Student: The site on our target, a putative pre-16S rRNA nuclease from Anaerofustis, mixes greasy helical surface with charged side chains and an exposed loop. How can a minibinder cover the nonpolar part while satisfying its polar neighbours?

The target, possibly a single domain, is: MKKRILALDYGDSRIGVAVSDALHITAQGICVIKRTKNIEEDIEKIKKYIKEYDTGLVILGHPLNLSGERGTRALVTEEFCDILKEKIDIPVELWDERLSTKEAERALEAGGVNWRKKREVIDMMAAQIILSSYLDYNNNLGGF

The starting binder is: DEEEEAEAAAARFSRFFKRRFRRNPARAIILLRAMIALLARLAAEDPERRRQYERIYEAQSELLREMVRERRRRRQ

Backbone model:
């Protein structure tokens, strides 16, 4: 059995969390971490999930602009990535996730789903999309 | 009525989604699974909209099965 993969959607006020199965086939959104003023407290919560789910890799969504350029959100996420890499003893990888959440939101809107009041559900969906995208790439392209 | 609105919403979702992802079943599968999980959570929390969410969930499930079959065909 492989160690699981944890994916993070690092937002301004919340961090969406998803986890893979031990075979790296499926992804499930599991929780949302409310950010605090203290990044160390936020990372301690992430460490708890890493231990709980026997995690061997953390994937951090990389919110590049549509053009592929590094906007403000991407730079903030990269800084967090650097700090997280220093605080945990497993690998952290950035993963390009342009458009995926936005496309899901547009589809939900077409169906008349009012998702804006359910922020945690959206954040978990976003984290699940990030992780599913990573798993699909590695399982099908041999991203080894 | 409420059932007609739910059917119309599901049809709009299906048309929108097929137009955008018909030629990319791998990406379609990822998005559908995530949205199915989201709708299951919403239906549990909002009984007033449960019928609407269930109809969209059914449409998403049908599309998911279609995209899985399409992906298998392309990989053969």
């Amino acid at each position: 059995m492989k160690k699981r993969i944890l994916a993070l959607d690092y937002g301004d006020s919340r961090i969406g969390v998803a986890v893979s199965d031990a075979l790296h086939i499926t992804a499930q959104g599991i929780c949302v971490i409310k950010r605090t003023k203290n990044i160390e407290e936020d990372i301690e919560k992430i460490k708890k999930y890493i231990k709980e789910y026997d995690t061997g890799l953390v994937i951090l969504g990389h919110p590049l602009n549509l053009s592929g350029e590094r906007g403000t959100r991407a730079l903030v996420t990269e800084e967090f990535c650097d700090i997280l890499k220093e605080k945990i003893d497993i690998p952290v990888e950035l993963w390009d996730e342009r458009l995926s959440t936005k496309e899901a939101e547009r589809a939900l809107e077409a169906g008349g789903v009012n998702w804006r009041k359910k922020r945690e559900v959206i954040d978990m969906m976003a984290a699940q999309i990030i992780l599913s995208s990573y798993l699909d790439y590695n399982n099908n392209l041999g991203g080894f | 009525d409420e059932e007609e609105e739910a059917e119309a919403a599901a049809a709009r979702f299906s048309r929108f989604f097929k137009r955008r992802f018909r030629r990319n079943p791998a990406r379609a599968i990822i998005l559908l699974r995530a949205m199915i999980a989201l709708l299951a959570r919403l239906a549990a929390e909002d009984p007033e909209r449960r019928r609407q969410y269930e109809r969209i969930y059914e449409a998403q499930s049908e599309l998911l099965r279609e995209m899985v079959r399409e992906r298998r065909r392309r990989r053969q």

Tutor: Everything we say about binding comes from computed structures and outcomes, not measurements. The binder's second helix lays L31, A34, M35 and L38 against the target's helices, with its first and third helices flanking. Each variant makes replacements in the template, the best binder so far, and is compared with it.

Student: What happens with F16→V and A34→I together?

Tutor: They are predicted to weaken binding greatly. In the template, F16 in the first helix covers target R106, A107 and A110, while A34 rests on target Q128 and I129. The variant has no reliable placement, and neither replacement can be singled out.

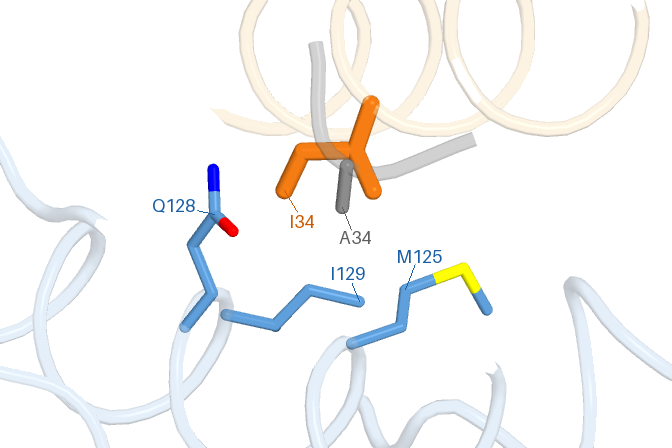
A34→I beside target M125, Q128 and I129, with the old side chain gray, the new one orange and target residues blue. Only one of the repeated predictions is pictured each time, with dashes for its possible hydrogen bonds; the text follows the consensus of the predictions, so the two can differ.

Student: And A9→Q, in the first helix?

Tutor: That is a predicted loss. Alanine only grazes target A110 and G111. Glutamine settles against G111, but binder R12 loses its hydrogen bond to the target's A110 backbone, and binder F16 leaves target R106 and A107. The longer side chain may disturb its neighbours.

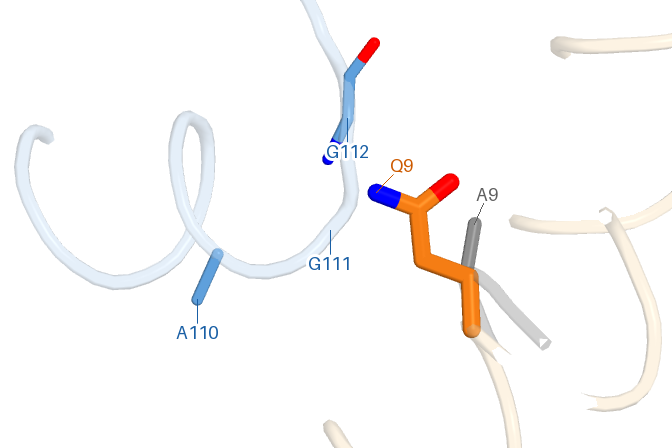
A9→Q with target A110, G111 and G112.

Student: How does L38→K fare?

Tutor: Predicted affinity decreases sharply. Leucine sits among target L108, V121, I122 and M125, and with lysine no dependable complex emerges. Burying a charge in that hydrocarbon-rich patch is probably costly.

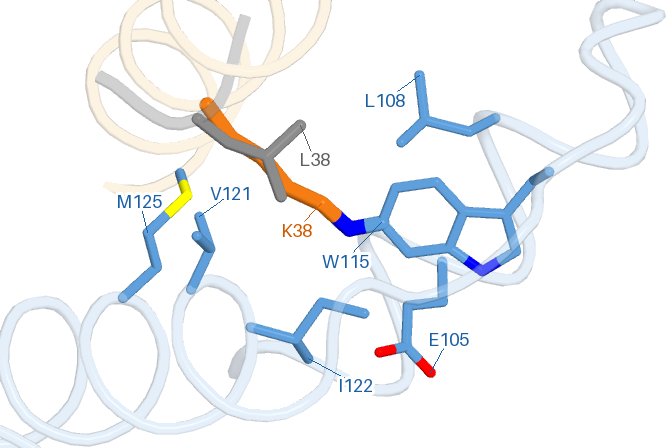
L38→K with target L108, V121, I122 and M125.

Student: What about A34→M?

Tutor: It brings a large predicted loss, with no trustworthy binding position. Methionine is nonpolar like alanine, so I suspect there is too little room against target Q128 and I129.

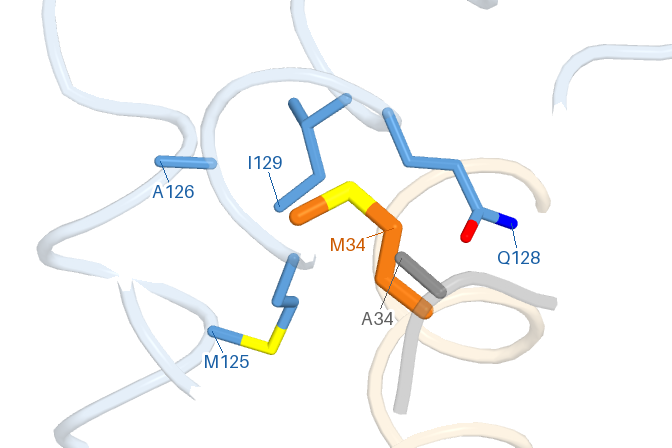
A34→M, laid onto the template's pose, near target M125, Q128 and I129.

Student: And A34→L?

Tutor: Leucine is also predicted to weaken binding greatly. It still touches target Q128 and I129, but binder I30 leaves target I129 and binder L31 leaves target S100, while the first helix gains contact with target G111. Extra bulk seems to unseat the neighbouring packing.

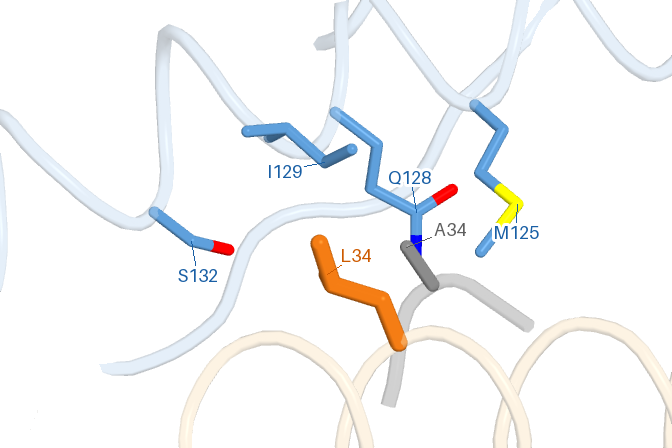
A34→L with target M125, Q128, I129 and S132.

Student: Suppose we combine F16→K and A34→K.

Tutor: Predicted affinity falls steeply, and the binder's placement becomes uncertain. One lysine replaces a ring beside the target's positive R106, and the other brings length and charge to alanine's close fit. Either could be responsible.

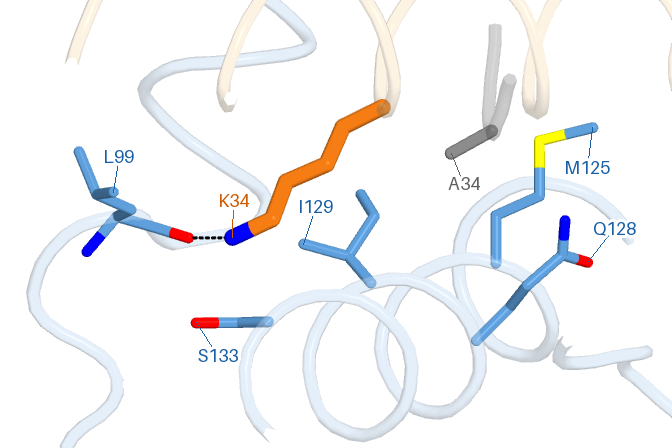
A34→K with target M125, Q128 and I129.

Student: What of A34→R with Q52→K?

Tutor: The pair gives a large predicted loss. In the template, Q52 in the third helix hydrogen-bonds to the backbone of target G111 and G112. The variant yields no credible arrangement to inspect. Crowding at binder position 34 would fit the earlier variants, but the effects cannot be separated.

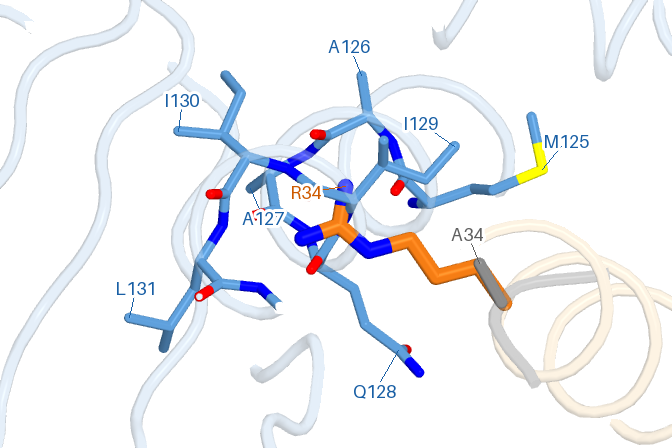
A34→R, laid onto the template's pose, near target M125, Q128, I129 and S132.

Student: How about Y53→H, in the third helix?

Tutor: It is predicted to strengthen binding, and becomes the template. Tyrosine lies against target V113, whereas histidine meets target W115. Binder F13 trades target A107 for L108, and binder R12 moves its hydrogen bond from the backbone of target A110 to that of G111. The smaller ring may let the target's loop nestle more comfortably.

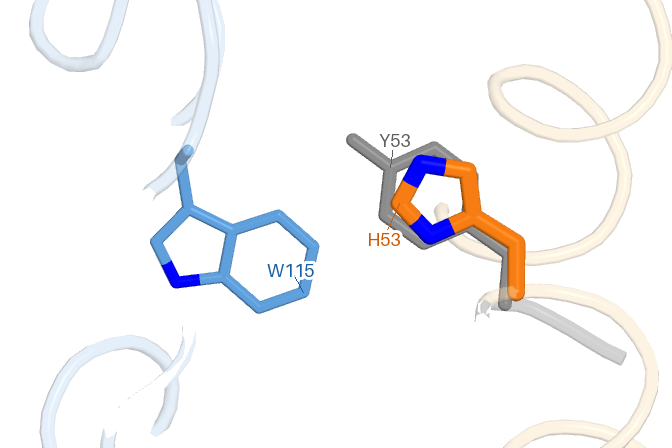
Y53→H beside target W115, with the old binder laid onto the new pose.

Student: With H53 in place, what does L38→Y do?

Tutor: Predicted affinity decreases a great deal. Leucine here touches target V121, M124 and M125. Tyrosine drops M124 and reaches L108, W115 and I122, but the binder shifts, undoing the new contacts of its R12 and F13. The ring is probably too bulky, despite touching more of the target.

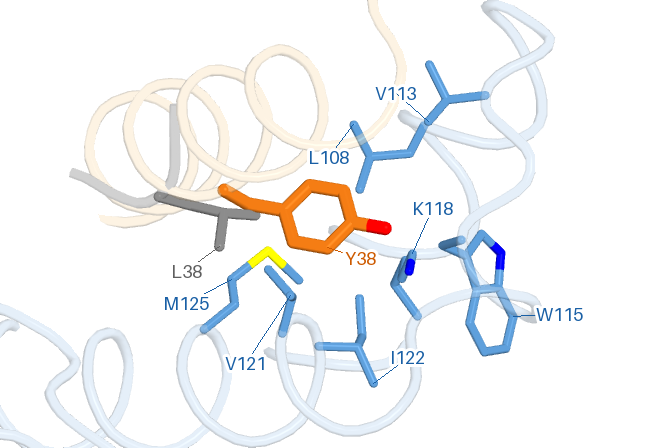
L38→Y with target L108, W115, V121, I122 and M125.

Student: And R33→A, in the second helix?

Tutor: The predicted loss is large. Neither side chain touches the target consistently, although binder F13 loses target L108 and A110. The local contacts do not explain this result.

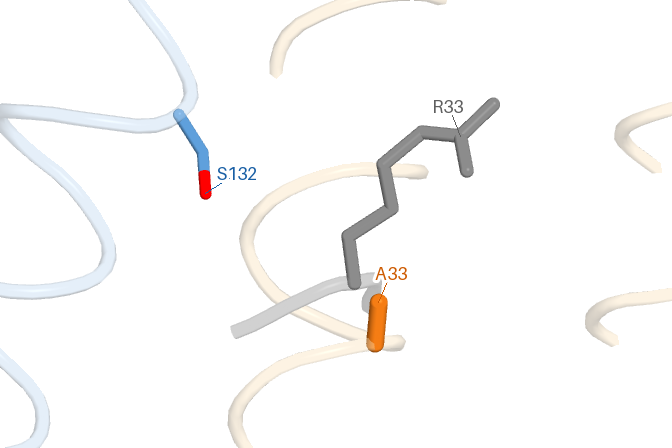
R33→A with target S132.

Student: What comes of A37→K plus L38→K?

Tutor: They are predicted to weaken binding severely, leaving no reliable complex. In the template, A37 forms a backbone hydrogen bond with target Q28, and L38 fills the nonpolar patch. L38→K alone was already a predicted loss, so this says little about A37.

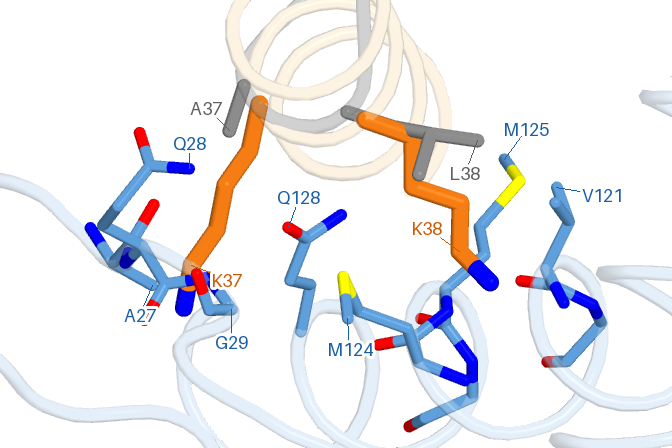
A37→K and L38→K, laid onto the template's pose, near target Q28, V121, M124 and M125.

Student: And R41→Y together with Q52→N?

Tutor: That is a predicted gain, and both enter the template. Arginine, in the second helix, hydrogen-bonds to the backbone of target G29 and I30 and touches target M124. Tyrosine keeps only M124, whose sulfur-containing side chain is a plausible partner for an aromatic ring. Q52 merely brushes target V113, and asparagine has no lasting contact. This variant alone cannot divide the credit.

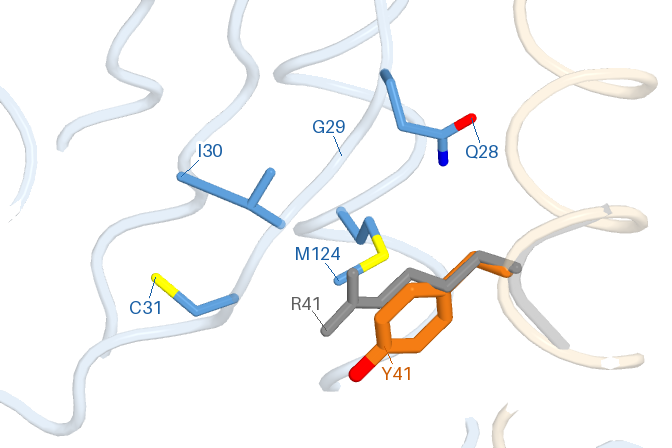
R41→Y with target G29, I30 and M124.

Student: What does L38→V do in this template?

Tutor: Predicted affinity decreases. Valine keeps target V121 and M125 but misses L108 and M124. The backbone hydrogen bonds of binder A34 and A37, to target Q128 and Q28, also disappear. Valine seems too short to fill the patch, and it favors helices less than leucine does.

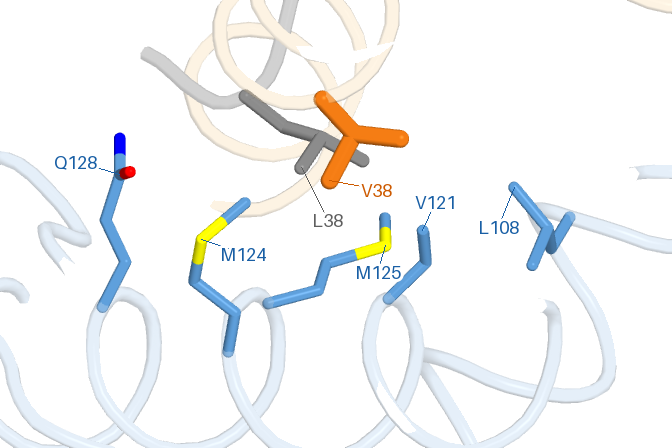
L38→V with target L108, V121, M124 and M125.

Student: What about R49→Q, in the loop before the third helix?

Tutor: A large predicted loss follows. Arginine hydrogen-bonds to the backbone of target N114 and lies along target R116. With glutamine the placement is uncertain, perhaps because the shorter, neutral side chain cannot hold the target's loop.

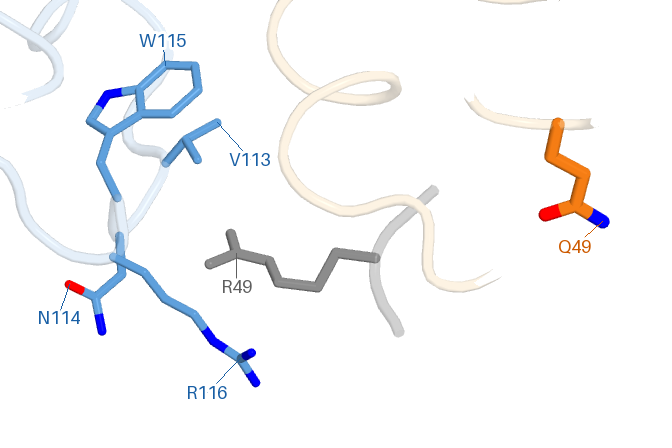
R49→Q, laid onto the template's pose, near target N114, W115 and R116.

Student: And A59→D, in the third helix?

Tutor: It is predicted to weaken binding greatly, with no dependable arrangement. Alanine has no persistent target contact, so the interface offers no explanation. Aspartate is poor within helices and might unsettle the binder itself.

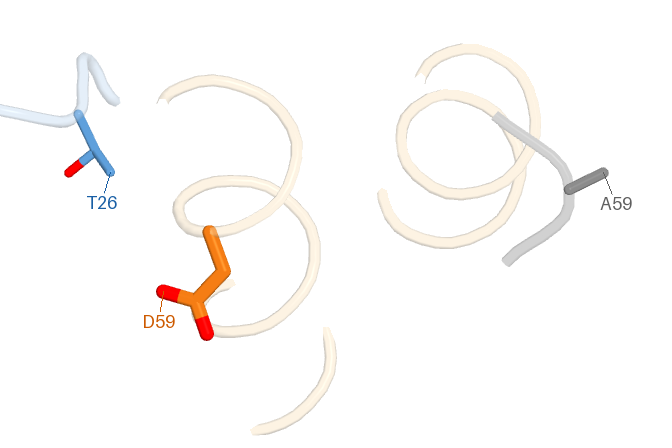
A59→D, laid onto the template's pose, with target T26.

Student: What if Y41→R accompanies R49→Q?

Tutor: Predicted affinity drops sharply. R41 regains its hydrogen bonds to the backbone of target G29 and I30. However, Q49 makes no stable contact with the target, and binder D46 loses its salt bridge to target R116. That fits a loop-holding role for R49, though both replacements may contribute.

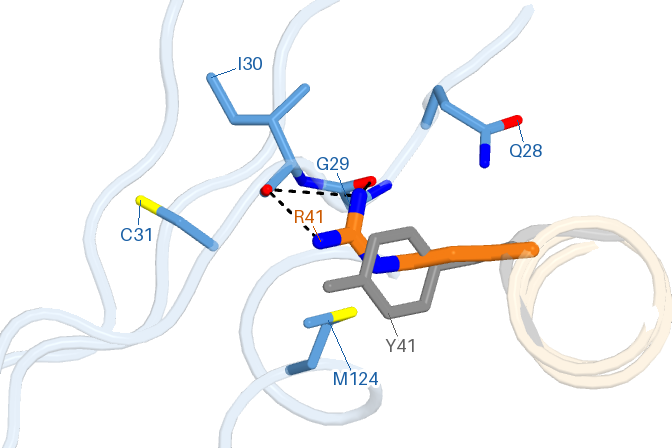
Y41→R with target G29, I30 and M124.

Student: And Y41→R by itself?

Tutor: It too is a large predicted loss. Arginine again bonds to the backbone of target G29 and I30 and touches target M124, but binder L38 loses M124. This isolates tyrosine's advantage, at least with N52 present. Its ring may support the local packing in a way that outweighs those hydrogen bonds.

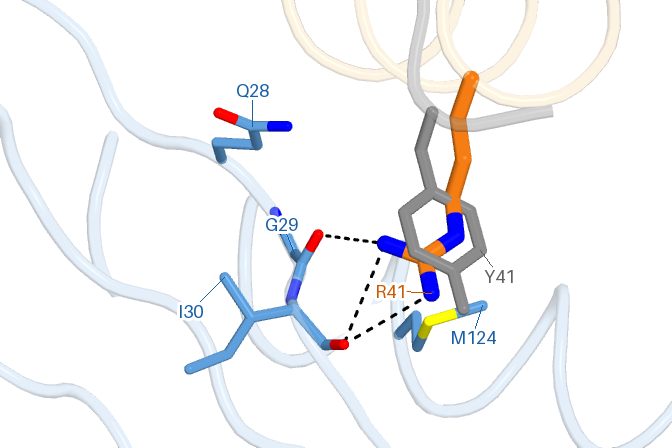
Y41→R with target Q28, G29, I30 and M124.

Student: Which design comes out best overall?

Tutor: The one carrying R41→Y, Q52→N and Y53→H. It shows a large predicted gain over the start, and its interface is modelled with confidence.

Its sequence is: DEEEEAEAAAARFSRFFKRRFRRNPARAIILLRAMIALLAYLAAEDPERRRNHERIYEAQSELLREMVRERRRRRQ

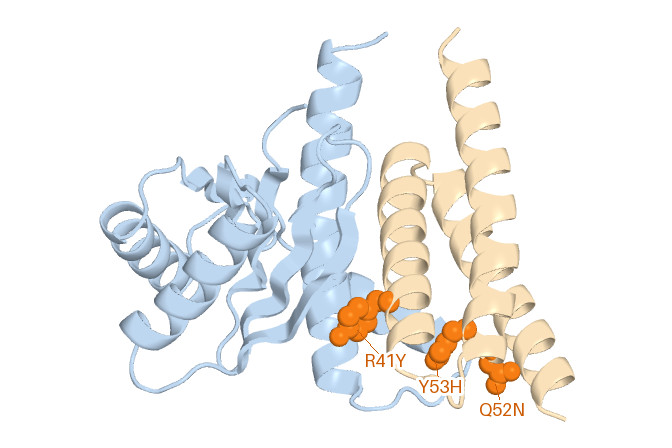
The whole final complex, with the target pale blue, the binder pale orange and side chains that differ from the start as orange spheres.

Student: So what does this target want from a binder?

Tutor: The predictions favor a closely fitted nonpolar centre on the binder's second helix. That means a tiny A34 against target M125, Q128 and I129, a medium-sized L38 among target L108, V121, M124 and M125, and an aromatic Y41 on target M124.

At the target's loop, they favor the compact ring of binder H53 against W115, and the long reach of binder R49 to the N114 backbone. The binder's F13 and F16 add nonpolar cover, and its salt bridges line the rim: R27 to target E103, D46 and E48 to target R116, and R71 to target D136. None of those is tested alone, and neither is N52.

In the binder, the predictions argue against bulk at position 34, against charged, larger or shorter side chains at 38, and against arginine at 41. They also favor keeping A9, R33 and A59, even though these have little or no direct contact with the target.